The starting design is a 66-residue minibinder with three helices, set against the phosphohistidine phosphatase SixA from Nitrososphaerota.

Target sequence: MDLYLLRHGDSGKRMAVAAGVNTGDAPLTIVGREEIAIIARSVKALNLRISAIVTSPLKRAVQTAKIIAKVLAIENRISIWNDLVPEGNRSKLYNRLNQYTRDSSVLMIGHEPYLSNMMYDMIFQKNRVNQLGRISLKKAGLAKIRVISLTPNISGELRWLLTPKILKLLEKGSSKSKSSAAKNKKKEQV

Starting binder: SDEEKFAEYTRNARRALKKWSRAELIELVNKYGGDSVDADSMTNDELRVLSLKYFQAEFINDLAHQ

The two are predicted to dock like this:
Amino acid sequence: MDLYLLRHGDSGKRMAVAAGVNTGDAPLTIVGREEIAIIARSVKALNLRISAIVTSPLKRAVQTAKIIAKVLAIENRISIWNDLVPEGNRSKLYNRLNQYTRDSSVLMIGHEPYLSNMMYDMIFQKNRVNQLGRISLKKAGLAKIRVISLTPNISGELRWLLTPKILKLLEKGSSKSKSSAAKNKKKEQV
Amino acid sequence: SDEEKFAEYTRNARRALKKWSRAELIELVNKYGGDSVDADSMTNDELRVLSLKYFQAEFINDLAHQ
Repeated sequence: MDLYLLRHGDSGKRMAVAAGVNTGDAPLTIVGREEIAIIARSVKALNLRISAIVTSPLKRAVQTAKIIAKVLAIENRISIWNDLVPEGNRSKLYNRLNQYTRDSSVLMIGHEPYLSNMMYDMIFQKNRVNQLGRISLKKAGLAKIRVISLTPNISGELRWLLTPKILKLLEKGSSKSKSSAAKNKKKEQV
Repeated sequence: SDEEKFAEYTRNARRALKKWSRAELIELVNKYGGDSVDADSMTNDELRVLSLKYFQAEFINDLAHQ
């Protein structure tokens, strides 16, 4: 099973609070929505075969999921899992992953430090006598983990961790190639 | 009405932006303007005017995605 961890896009909590809007659950900003759309096109260009999307119920995460699902044409494959909220129970989350198969590729959309703590659970043994370094997952950042085992203890291999800057560069290169290919297909189909 | 909410939001945003530091204003303007703006060359009043437009754009965006 492949697990893709995506941190939700930029949200508008600061601006809403400044303008006197009482929001417990801020939506994505315009900038955040645009960035996630670009990230989704990079996911498509990398040919990441996402079979399911699982998201936190918070509005910024759900909106992130919907943008990606639309670009990947898998809107009917979004599930909302309450255990992905910032204070959610990671052990319950891992048990729920048992419903997926070895051939599944699951995109999970959540929050920090929750997603980094998932990566720690999978990669390191639970002997934490000393402070460890940090894995840093930026908003709209994406990690790929190959899951080795879910029970009795979750384990996996971190295959890569990409920043939104890198994902945007990949999209730009892919967009150029698709534009050229589309031109060629138009010529051949006339 | 959405027009009355927008007017109230705008008043509150304008009031809040008077209290923001130059560094906070530059951060916001760079985030929304990117390469299209040179925030470091702008006066605080210019930065506030532009920041208010970004606040208003976000209100409209939130209405479109309710």

The binder's L28, Y32, F55 and E58 gather around target M15. Its first helix lies against target A18, A19 and V21, and its second forms salt bridges with target R14 and D10. Every structure and binding outcome here is computed, not measured. Each trial edits the best binder so far, called the template.

## Trial 1: L28Q and H65N

Q: Binder L28 rests on target M15, and H65 hydrogen-bonds to target R33. True or false: these edits boost predicted affinity.

A: False; it goes down. Both new residues only graze the target. Lost hydrophobic packing, the lost hydrogen bond or both may be responsible.

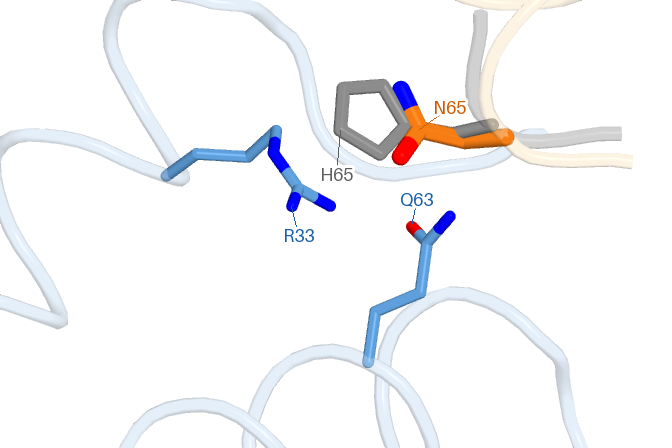
H65N near target R33 and Q63, with the old side chain gray, the new one orange and target residues blue. Throughout, dashed lines are the polar contacts of just the one model drawn; the text counts only contacts that most of the models share.

## Trial 2: Y32V and H65E

Q: Binder Y32 lies against target M15 and V31, and H65 against target R33. Are these edits a help, a hindrance or neither?

A: A large predicted hindrance, with no reliable placement of the binder. Valine may be too short to replace the tyrosine ring.

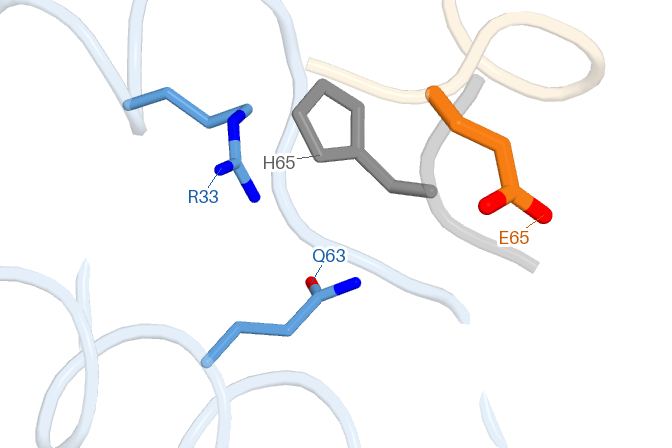
H65E overlaid on the template's pose, with target R33 and Q63.

## Trial 3: E24K and E58Y

Q: Binder E24 pairs with target R14, while E58 touches target M15 and T29 and hydrogen-bonds to the I30 backbone. Do these edits reduce predicted affinity?

A: Yes, they reduce it, and the pose is uncertain. Lysine may repel target R14, and tyrosine may forfeit the backbone bond.

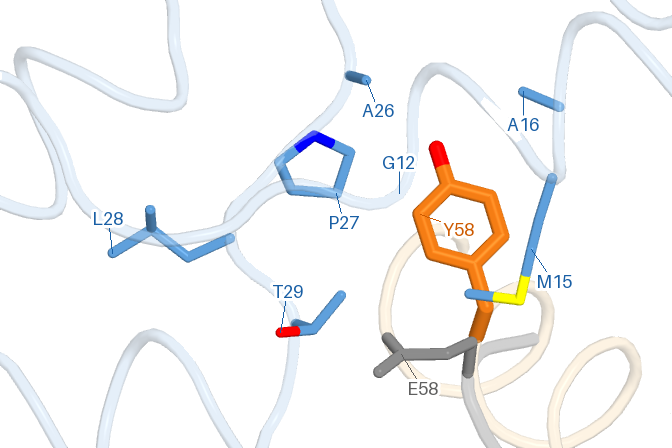
E58Y among target residues including M15, A16 and T29.

## Trial 4: W20Q and F55L

Q: The binder's loop residue W20 leans on target R14, and F55 covers target M15, A18 and A19. Is this variant at least as good as the template?

A: No, its predicted binding falls far short. No dependable pose emerges, perhaps because removing two aromatic side chains costs too much packing.

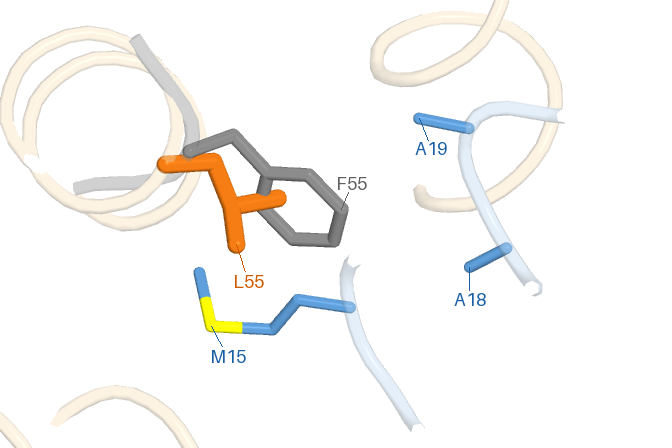
F55L overlaid on the template's pose, with target M15, A18 and A19.

## Trial 5: A13I and A57K

Q: These binder alanines just brush target A19 and I30, respectively. Is the binder improved by enlarging them?

A: It appears not; predicted binding worsens. Crowding is possible, but the pose is too uncertain to tell.

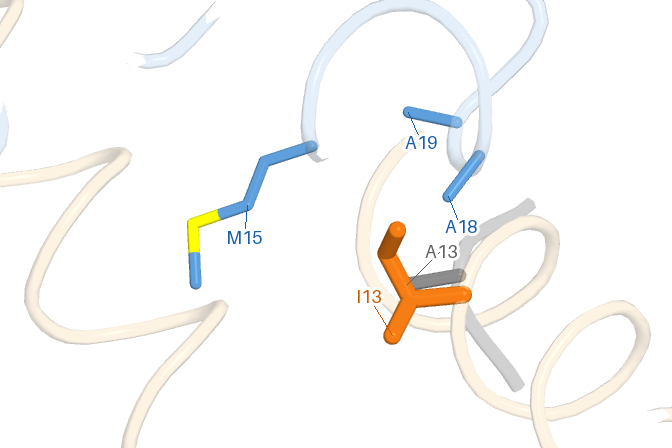
A13I beside target M15, A18 and A19.

## Trial 6: Y9M and A57L

Q: Binder Y9 sits on target A19 and V21, and A57 skims target I30. True or false: these edits raise predicted affinity.

A: False; it drops. M9 keeps the same partners and L57 gains packing against target I30, so the contacts do not explain the loss.

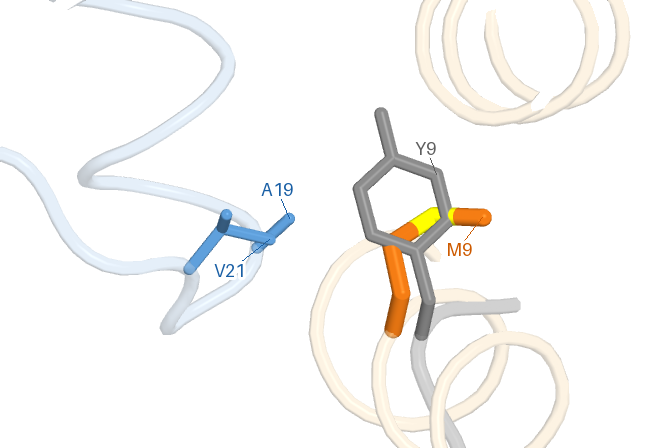
Y9M beside target A19 and V21.

## Trial 7: F55L and E58D

Q: Both residues meet target M15 from the binder's third helix, and E58 also bonds to the target's I30 backbone. Do the edits help, hinder or neither?

A: They greatly hinder predicted binding, leaving the pose in doubt. Both keep their general chemistry but lose reach, which may matter here.

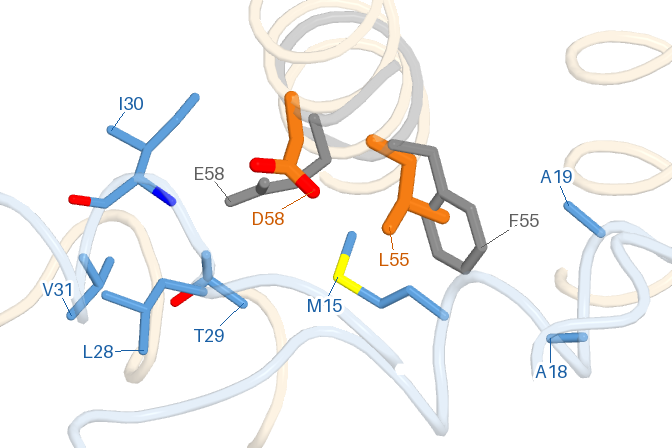
E58D and F55L overlaid on the template's pose, near target M15, A19, T29 and I30.

## Trial 8: E24Y and H65Y

Q: Binder E24 forms a salt bridge with target R14, and H65 a hydrogen bond with target R33. Does replacing them lower predicted affinity?

A: No, it stays about level, and the template is kept. Both bonds vanish, though Y65 still lies against target R33. Neither bond seems essential.

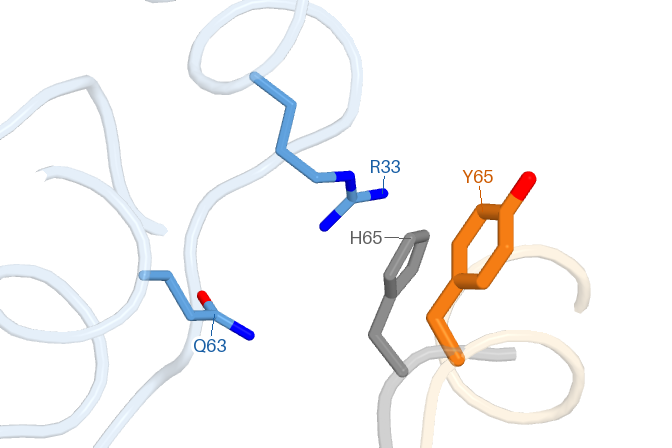
H65Y with target R33 and Q63.

## Trial 9: Y9V and E58W

Q: Binder Y9 contacts target A19 and V21, and E58 contacts target M15, T29 and I30. Does this variant clear the bar set by the template?

A: Yes, it far surpasses it in predicted binding and becomes the template. V9 touches only lightly, while W58 spreads over target M15, A16, V21 and T23. Binder Y32 gains a hydrogen bond to target D10 and packing on D10 and T29, while binder H65 stops resting on target R33. Burying the broad indole ring plausibly drives the gain, though neither edit is tested alone.

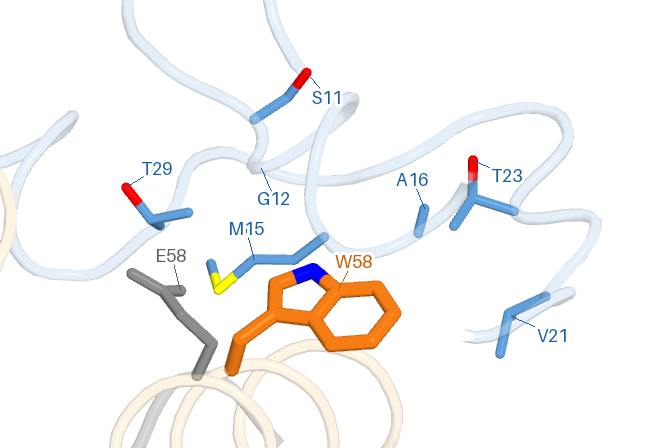
E58W among target residues including M15, A16, V21 and T23.

## Trial 10: A39P and D62V

Q: The binder's loop residue A39 makes no lasting target contact, and D62 in its third helix grazes target T23, A26 and P27. Do these edits improve it?

A: It appears so; predicted binding improves, and both edits join the template. V62 settles on target T23 and P27, while P39 stays off the interface. Binder W20 gains target A18, and W58 loses target V21. Valine probably suits this patch better than a charge does, and proline may stiffen the loop.

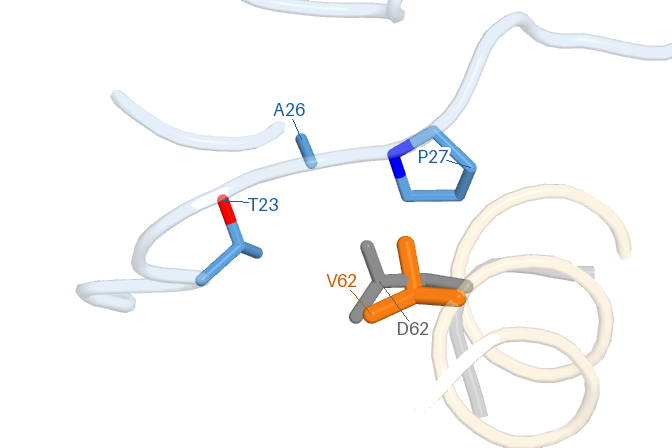
D62V with target T23, A26 and P27.

## Trial 11: V9W and F55V

Q: Binder V9 now rests on target V21, and F55 spans target M15, A18 and A19. True or false: these edits strengthen predicted binding.

A: False; it weakens sharply. W9 still meets target V21, but V55 reaches only target M15. Despite some new packing elsewhere, binder N12 loses its bond to the target's A19 backbone, and binder L28 leaves target M15. Bulk at position 9 apparently cannot replace the ring at 55.

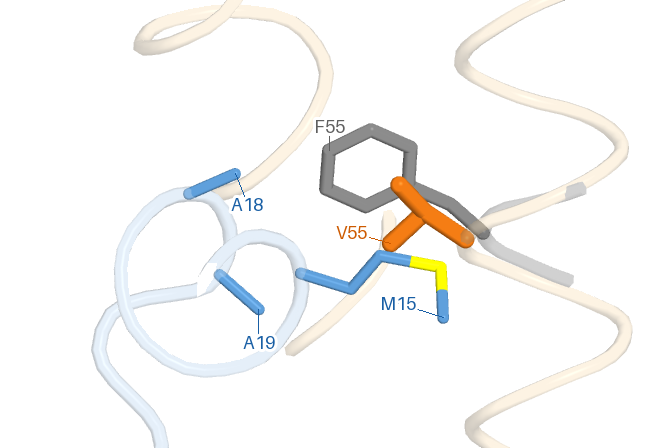
F55V with target M15, A18 and A19.

## Trial 12: D40E and H65Q

Q: The binder's loop residue D40 has no steady target partner, while H65 now touches target P27 and bonds through its own backbone to target K59. What is the verdict: help, hindrance or neither?

A: Neither, really, in the prediction, so the template stays. E40 remains off the interface. Q65 keeps both contacts and adds a hydrogen bond to target Q63, which may gain little over bonding to water.

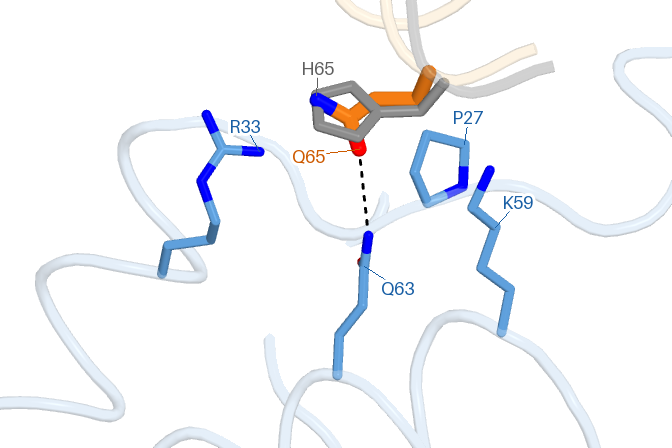
H65Q with target P27, R33, K59 and Q63.

## Trial 13: Y32Q and W58M

Q: Both binder rings touch target M15, with Y32 hydrogen-bonding to target D10 and W58 to the target's S11 backbone. Do these edits reduce predicted affinity?

A: Yes, greatly. Both bonds disappear. Q32 keeps only target M15, while M58 touches target M15, A16 and V21. Flexible chains seem poor substitutes for rings that both pack and bond.

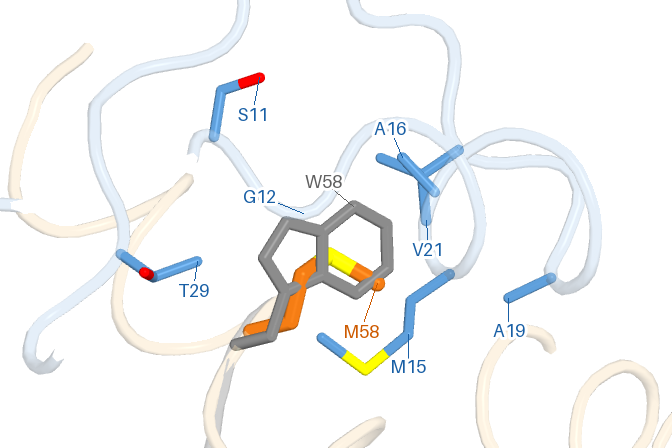
W58M among target residues including S11, M15, A16 and V21.

## Trial 14: Y32F and V62I

Q: Binder Y32 bonds to target D10, and V62 sits on target T23 and P27. Does this variant at least match the template?

A: No, it is predicted to fall far short, with no trustworthy pose. Phenylalanine lacks the hydroxyl for bonding to target D10, a likely cause, though the larger isoleucine could also interfere.

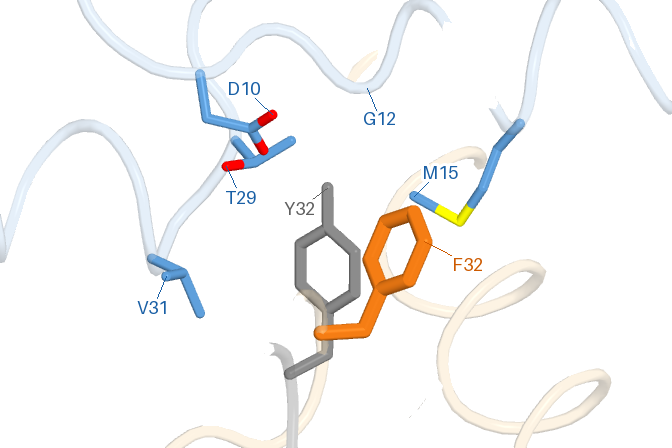
Y32F overlaid on the template's pose, near target D10, M15, T29 and V31.

## Trial 15: K31I and F55L

Q: Binder K31 forms a salt bridge with target D10 close to the target's like-charged K139, and F55 covers target M15, A18 and A19. Is the binder improved by these edits?

A: It appears not; predicted binding is much worse. I31 merely brushes target V31, and L55 misses target A18. These losses probably outweigh any relief from repulsion.

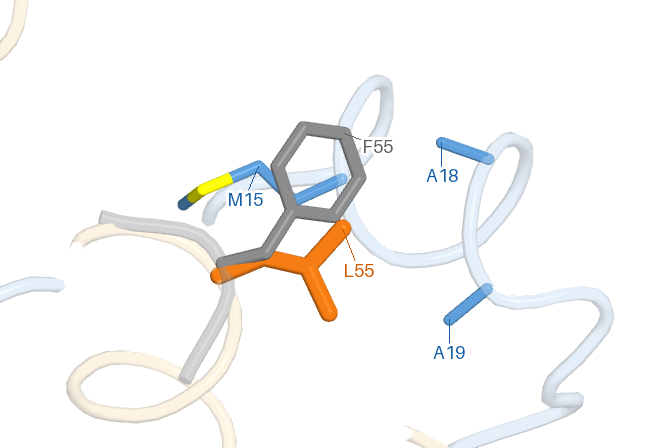
F55L with target M15, A18 and A19.

## Trial 16: V9A and Y54L

Q: Binder V9 lies against target V21, and Y54 only skims target M15. True or false: these edits boost predicted affinity.

A: False; it falls steeply. Both new residues touch the target lightly, and binder F59 picks up target V21. Thinner packing at position 9 may contribute, but the contacts hardly explain so large a drop.

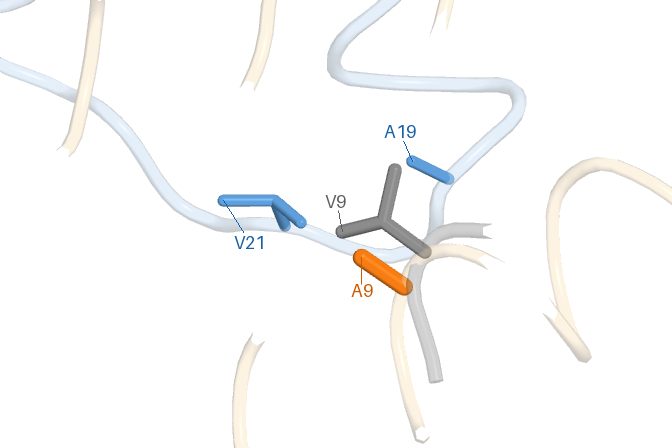
V9A with target A19 and V21.

## Trial 17: E27T and F55A

Q: Binder E27 forms a salt bridge with target R14, and F55 rests on target M15, A18 and A19. Are these edits a help, a hindrance or neither?

A: A predicted hindrance. T27 loses the bridge, and A55 scarcely reaches target M15. Binder V9, W58 and F59 gain packing around target A19 and V21, perhaps softening the loss, while binder W20, L28 and V62 lose some.

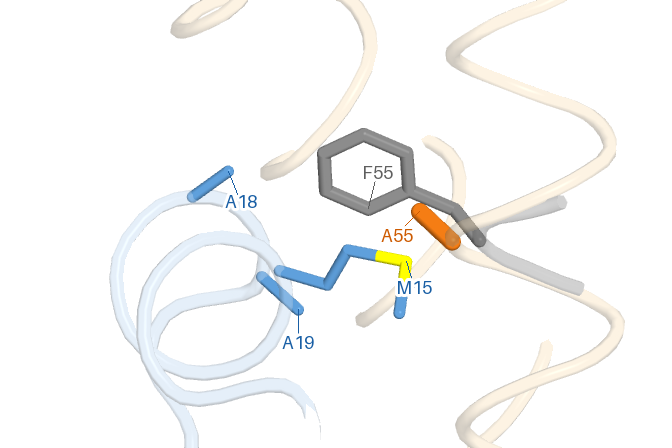
F55A with target M15, A18 and A19.

## What the target wants

The best design comes from trial 10. It carries Y9V, A39P, E58W and D62V and is predicted to bind far better than the start, with a confidently modelled interface.

Final binder: SDEEKFAEVTRNARRALKKWSRAELIELVNKYGGDSVDPDSMTNDELRVLSLKYFQAWFINVLAHQ

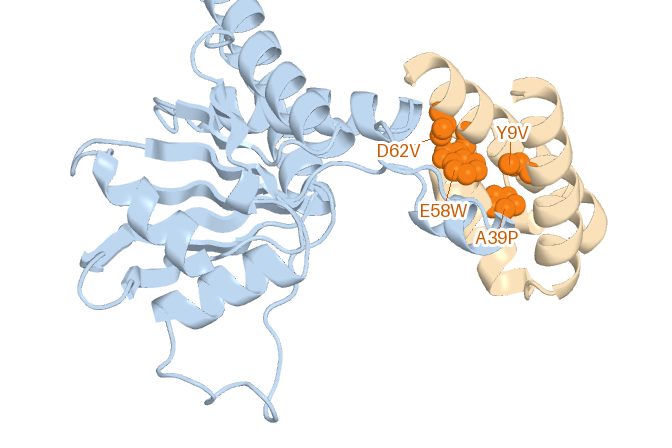
The final complex, with the target pale blue, the binder pale orange and side chains that differ from the start as orange spheres.

Because every trial pairs two edits, preferences at single positions are inferences. The predictions favor three binder aromatics around target M15: tyrosine at 32, bonding to target D10; phenylalanine at 55, covering target A18 and A19; and tryptophan at 58, bonding to the target's S11 backbone. Around them, they favor compact valines at 9 and 62 and a lysine at 31 paired with target D10.

Binder positions 24, 40 and 65 tolerate some substitutions, and an extra hydrogen bond at 65 brings no evident gain. The predictions argue against shrinking the three aromatics or removing the hydroxyl at 32, even through edits that look conservative.